# Shaping a minibinder against the Smg homolog of Aliivibrio fischeri

The target was the protein Smg homolog from Aliivibrio fischeri.

Target sequence: MMDVLMYLFETYIHSDVELNVEQEKLEDELLKAGFHQEAVYKALDWLEDLARLQDTDEHARVATGTSTSMRIYTQQEIDGINTACRGFLLFLEQIKVLTSETREMVIEQVMALETDELSLDDLKWVVLMVLFNVPGQESAYTQMEELLYTSDVGLTH

Starting binder sequence: SEEERLERMEEEQFEKLRKLRKEFIKAVEEGKGAGEEKQAEALAKIIIINLIWYITFRYREILIKELNRVRRQ

All structures and binding effects here were computed, and it would take experiments to confirm them.

## The second helix and its aromatic neighbours

The first mutant, Arg58Lys, showed a large predicted loss against the starting design. Arg58, on the binder's second helix, had rested against target Phe9 and Trp125, whereas the mutant could not be placed reliably on the target. Lysine retained the positive charge, which suggested that arginine's reach or flat guanidinium group mattered beside these rings.

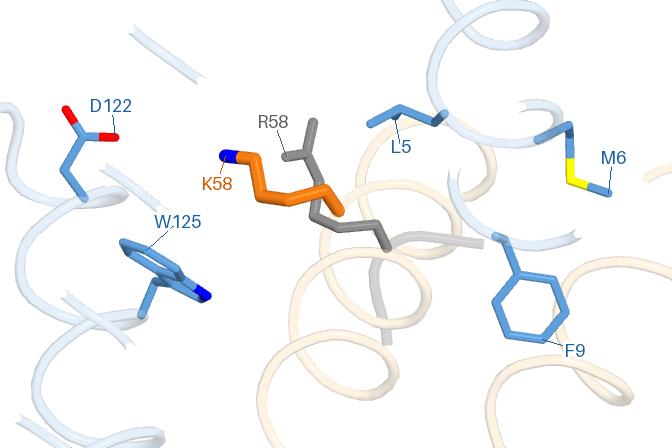
Arg58Lys near target Phe9, Asp122 and Trp125, with the old side chain in gray, the new one in orange and target residues in blue. Only one of the repeated predictions is pictured each time, with dashes for its possible hydrogen bonds; a bond that most other predictions lack is treated as absent in the text.

Combining Phe57Leu with Arg58Lys also reduced predicted binding sharply. Binder Phe57 had lain against target Trp125, Leu128 and Tyr149, and again no dependable complex emerged. Since Arg58Lys alone had done the same, the effect of the leucine could not be judged.

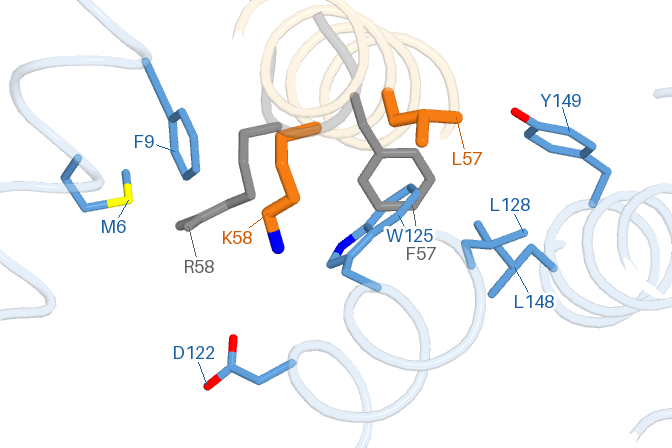
Phe57Leu and Arg58Lys with target Phe9, Trp125, Leu128 and Tyr149.

Tyr59Gln with Arg71Tyr made a far poorer predicted binder, whose position on the target was uncertain. Binder Tyr59 had covered target Phe9 and Ile13, while Arg71 only grazed target Val153 and Leu155. Trading a ring for a polar amide on a hydrophobic patch seemed the likelier cause, although neither mutation was tested alone.

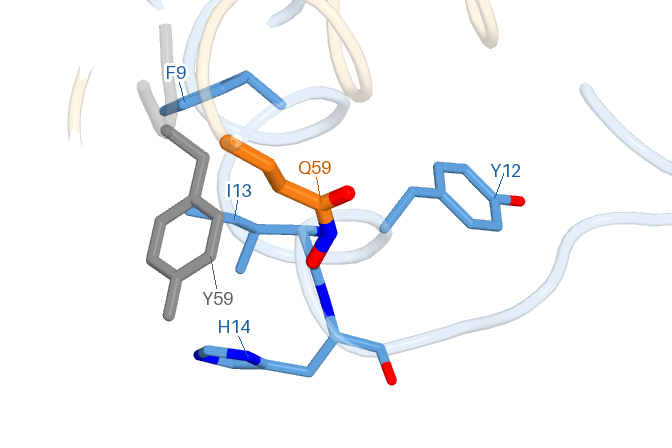
Tyr59Gln beside target Phe9, Tyr12, Ile13 and His14.

Glu23Lys with Ile46Phe brought another large predicted loss, leaving the starting design as the current lead. Binder Glu23 had no lasting target contact, but Ile46 had fitted against target Ala51 and Gln54. A phenyl ring may have been too bulky there, though the mutant gave no trustworthy structure in which to check.

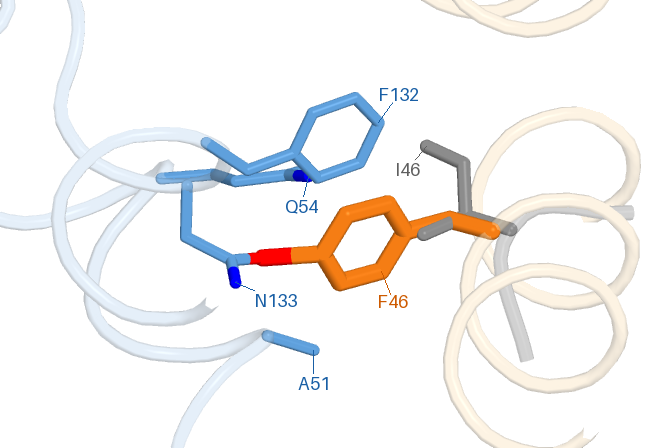
Ile46Phe near target Ala51, Gln54, Phe132 and Asn133, with the old binder superimposed on the new pose.

## The hydrophobic centre and adjoining loop

With Ile48Trp and Trp53Val together, predicted binding was slightly improved. Binder Ile48 had touched target Val21, and the larger tryptophan reached Leu26 as well. Binder Val53 kept the old contacts with target Met129 and Phe132 but gave up Trp125, Leu128 and a hydrogen bond to Tyr141. Meanwhile, binder Phe57 gained contact with target Met129 and Tyr141, and binder Arg60 formed a salt bridge with target Glu145. Neighbours thus appeared to compensate for the smaller side chain. Neither mutation could be credited separately, and both entered the current lead.

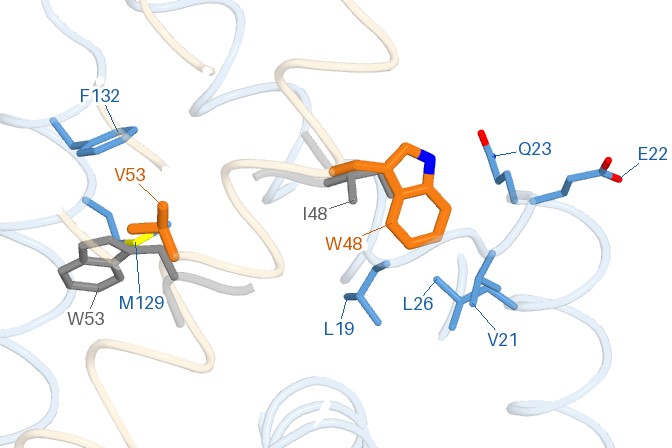
Trp53Val and Ile48Trp with target Leu19, Val21, Leu26, Met129 and Phe132.

Glu23Ile left predicted binding essentially unchanged and was not kept. On the binder's first helix, the glutamate had lacked a steady partner, and isoleucine merely brushed Val17 in a target loop. Binder Lys16 and Lys19 also met that valine, but such peripheral contacts apparently added little.

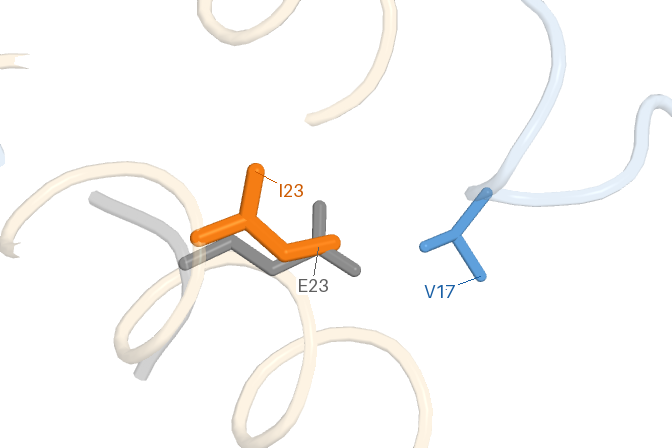
Glu23Ile next to target Val17.

Tyr54Phe was likewise about neutral for predicted binding. Binder Tyr54 had sat among target Leu5, Phe9, Trp125 and Met129, with a hydrogen bond to the Leu5 backbone. Phenylalanine lost that bond and the Phe9 contact but retained the rest, suggesting that the ring did most of the work. The current lead kept its tyrosine.

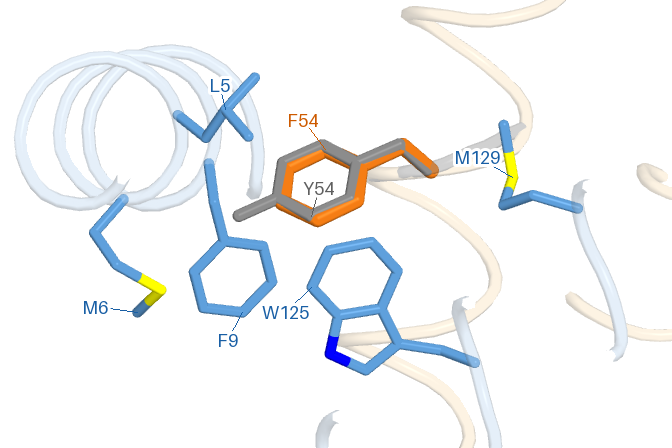
Tyr54Phe among target Leu5, Met6, Phe9, Trp125 and Met129.

The mutant carrying Thr56Val and Arg58Lys was a poorer predicted binder and was dropped. Binder position 56 made no persistent target contact with either side chain. Lys58 stayed against target Phe9 and Trp125 and even added a salt bridge to Asp122, but elsewhere binder Arg21 lost its hydrogen bond to the backbone of target Phe132. The result fitted a preference for arginine at position 58 and showed that an extra salt bridge need not improve a design.

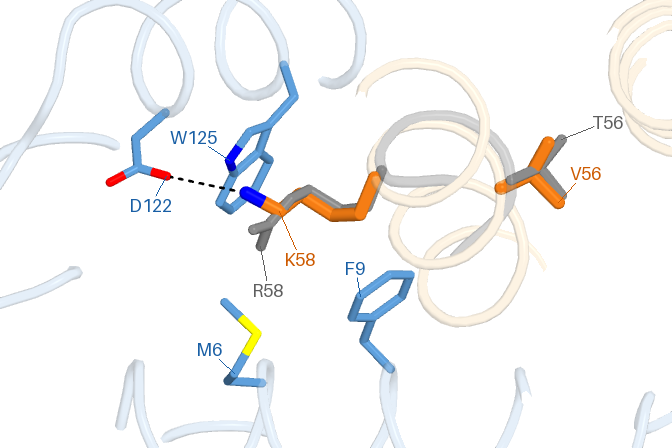
Arg58Lys and Thr56Val with target Met6, Phe9, Asp122 and Trp125.

## The edge around target Tyr149

Glu10Leu with Ile64Lys produced a predicted gain, and both mutations joined the current lead. Binder Glu10 and Ile64 had each only skimmed target Tyr149. Leu10 made no regular contact, whereas Lys64 lay along target Tyr149 and Asp152. Closer packing at position 64 could have helped, as could shedding negative charge near an acidic target.

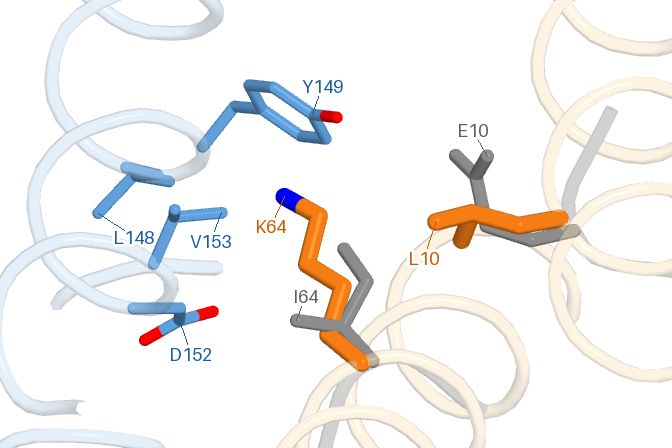
Ile64Lys and Glu10Leu with target Leu148, Tyr149, Asp152 and Val153.

Lys64Leu improved predicted binding further and was carried forward. The leucine kept the contact with target Tyr149 and lost that with Asp152, so a positive charge was evidently unnecessary here. Leucine may have covered the ring at a lower cost in desolvation, while also suiting the binder's helix.

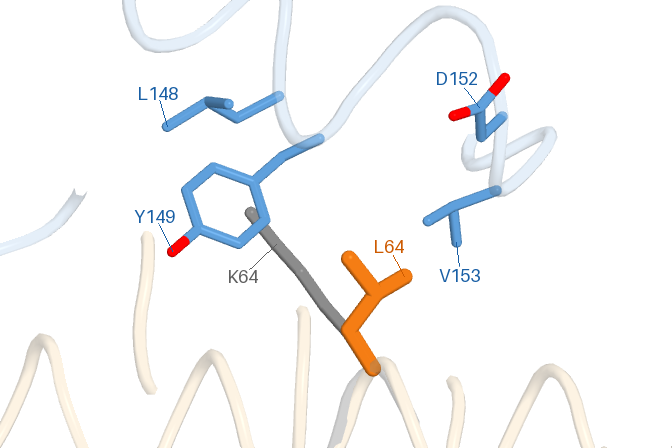
Lys64Leu beside target Leu148, Tyr149, Asp152 and Val153.

## The central pocket and its flanks

Predicted binding fell greatly when Phe14Arg was paired with Tyr54Phe. Binder Phe14 had leaned on target Tyr149, and arginine instead formed a salt bridge with target Glu146. Binder Phe54 stayed in its pocket without the backbone hydrogen bond. Because Tyr54Phe had been neutral earlier, suspicion fell on the loss of aromatic packing at position 14.

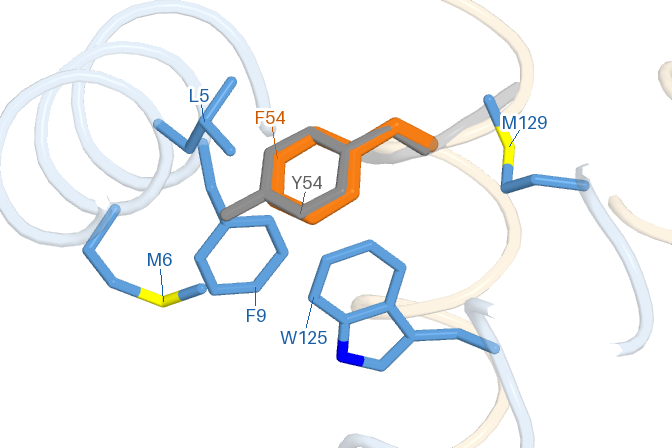
Tyr54Phe, one mutation of the pair, with target Leu5, Phe9, Trp125 and Met129.

Trp48Ile with Glu61Phe gave a predicted loss. Binder Trp48 had by now settled against target Leu19 and Val21, donating a hydrogen bond to the Leu19 backbone, and isoleucine retained only the packing with Leu19. Binder Glu61 had sat near the like-charged target Asp121, whereas Phe61 contacted target Lys124, Trp125, Leu128 and Leu148. That exchange looked favourable, so a weaker hold on the loop may have outweighed it, but the two effects were not separated.

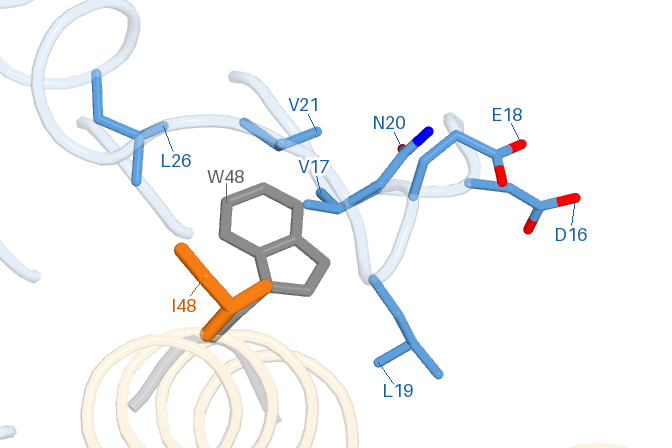
Trp48Ile beside target Val17, Leu19, Asn20, Val21 and Leu26.

A far poorer predicted binder resulted from Val28Trp and Arg71Met. Binder Val28 had touched target Gln54, and tryptophan added a hydrogen bond to it and contact with Asp55. Met71 reached target Val153, where Arg71 had had no stable partner. However, binder Phe14, Leu43 and Ile46 parted from target Tyr149, Arg52 and Gln54, respectively. The new contacts may have displaced more useful ones.

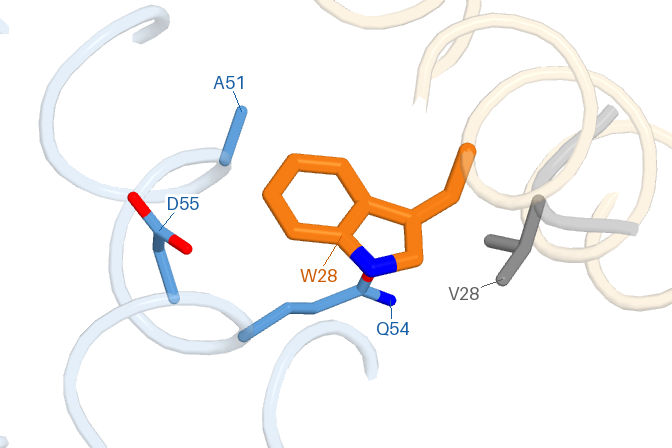
Val28Trp near target Ala51, Gln54 and Asp55.

Tyr54Phe, tested alone on the current lead, slightly reduced predicted binding. As in the earlier single mutant, the hydrogen bond to target Leu5 and the contact with Phe9 disappeared, implying at most a modest role for the hydroxyl. This small effect also pointed to Phe14Arg as the main source of the large loss when the two had been combined.

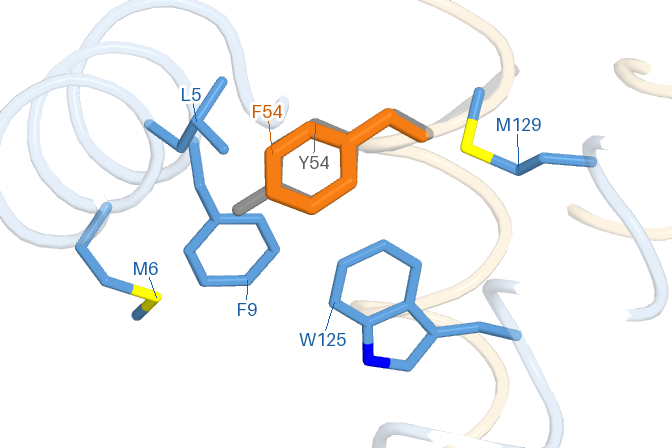
The single mutation Tyr54Phe with target Leu5, Met6, Phe9, Trp125 and Met129.

Leu10Ile with Leu64Ile made no appreciable difference to predicted binding, so both leucines stayed. Binder position 10 went from no steady contact to a glancing one with target Tyr149, while position 64 slipped from firm contact with that ring to light contact with it and Asp152. This edge seemed tolerant of small changes in hydrophobic shape.

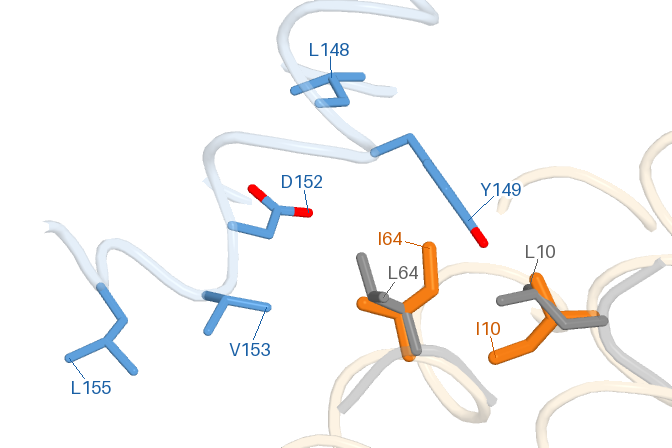
Leu64Ile and Leu10Ile near target Leu148, Tyr149, Asp152, Val153 and Leu155.

## Polar contacts along the hydrophobic face

Phe24Met with Arg58Val caused a large predicted loss. Binder Met24 preserved the phenylalanine's contacts with target Gln54, Phe132 and Asn133, but Val58 reached only target Phe9 and no longer Trp125. Binder Arg21 also lost its hydrogen bond to target Phe132 and its salt bridge to Glu138. Shortening residue 58 was a plausible cause, although a cost from methionine could not be excluded.

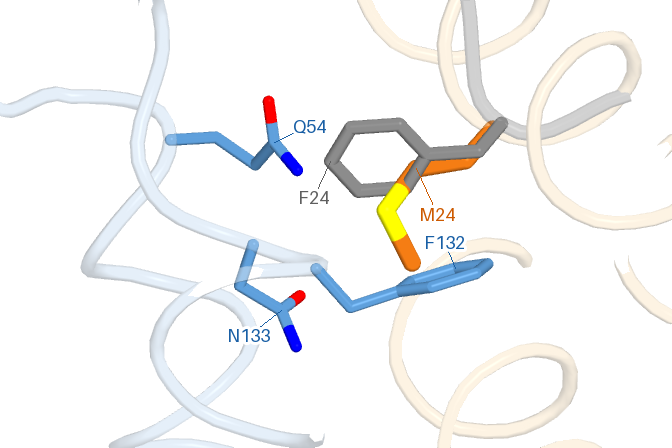
Phe24Met beside target Gln54, Phe132 and Asn133.

For Leu10Ile with Asn50Val, predicted binding was greatly reduced, and no convincing bound arrangement was found. Binder Leu10 had had no steady partner, while Asn50 had contacted target Met129 and hydrogen-bonded to Asn133. Since Leu10Ile had been tolerated alongside Leu64Ile, the likely cause was Asn50Val, whose side chain could not form that bond.

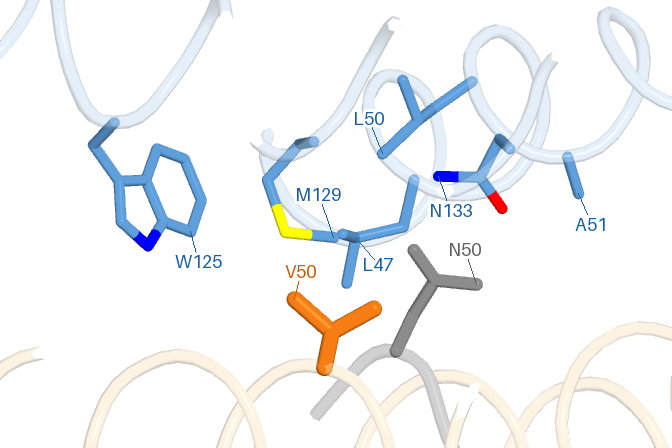
Asn50Val among target Leu47, Ala51, Trp125, Met129 and Asn133.

Leu43Gln and Arg58Leu together yielded a much poorer predicted binder. Binder Leu43 had rested on target Ala51 and Arg52, and glutamine left Arg52 while forming hydrogen bonds to the Ala51 backbone and Gln54. Leu58 still touched target Phe9 and Trp125, so the local contacts did not readily explain the result. Binder Arg21 again lost its polar links to target Phe132 and Glu138, hinting at a wider shift in the interface.

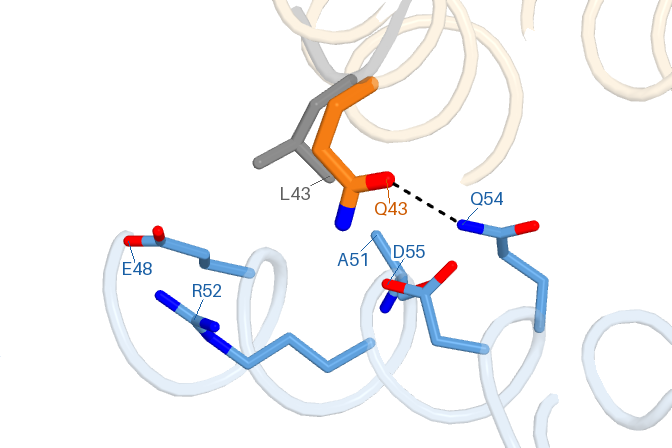
Leu43Gln near target Glu48, Ala51, Arg52, Gln54 and Asp55.

Tyr54Phe with Arg60Met reduced predicted binding. Binder Phe54 again lacked the bond to target Leu5. Met60 remained against target Tyr149 but lost the arginine's salt bridge to Glu145, and binder Leu64 drew away from Tyr149. As Tyr54Phe alone had cost only a little, the additional loss probably came from replacing Arg60.

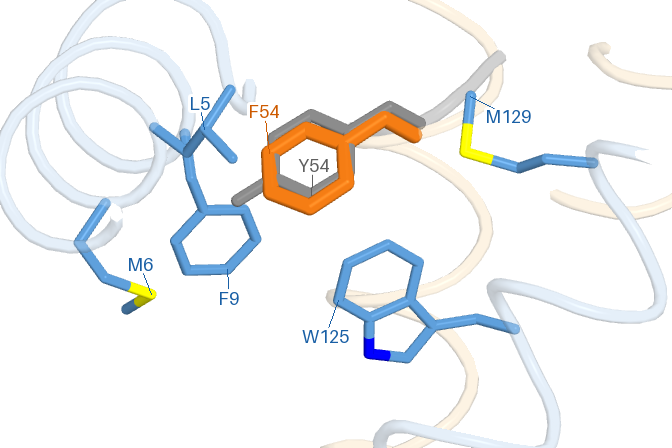
Tyr54Phe from this double mutant, with target Leu5, Phe9, Trp125 and Met129.

## The interface as a whole

The best design was the lead reached with Lys64Leu. It was a far better predicted binder than the start, from which it differed by Glu10Leu, Ile48Trp, Trp53Val and Ile64Leu.

Final binder sequence: SEEERLERMLEEQFEKLRKLRKEFIKAVEEGKGAGEEKQAEALAKIIWINLIVYITFRYREILLKELNRVRRQ

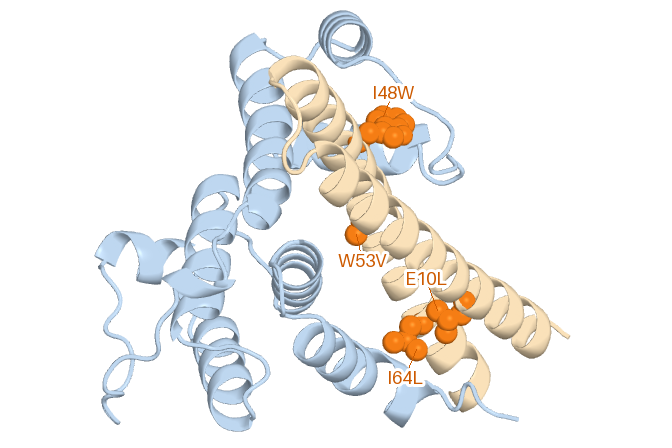
The final complex, with the target in pale blue, the binder in pale orange and the side chains that differ from the start as orange spheres.

The predictions favoured a binder whose second helix presented a long hydrophobic face. Binder Leu51, Tyr54, Ile55, Tyr59 and Ile62 covered the target's N-terminal patch around Leu8, Phe9 and Ile13, while a compact Val53 and an aromatic Phe57 shared the surface around target Met129. Tryptophan at binder position 48, introduced with Val53, offered the target's Leu19 loop both a broad ring and a hydrogen bond. At the edges, the favoured choices were an aromatic residue at binder position 14 and an aliphatic one at 64 beside target Tyr149, leucine or isoleucine at 10, and modest aliphatic side chains at 28, 43 and 46 near target Ala51 and Gln54.

The preferred polar residues on the binder were Asn50 for target Asn133, Arg21 for target Phe132 and Glu138, and Arg60 for target Glu145. Arginine was also preferred at position 58, against target Phe9 and Trp125, since every mutant that replaced it was a poorer predicted binder, though only lysine was tried alone.

Subject to the uncertainty of paired mutations, the predictions argued against bulky rings at binder positions 28 and 46, polar replacements for Phe14 or Tyr59, and hydrophobic replacements for Asn50 or Arg60. They favoured preserving these established interactions over adding a salt bridge or hydrogen bond at their expense.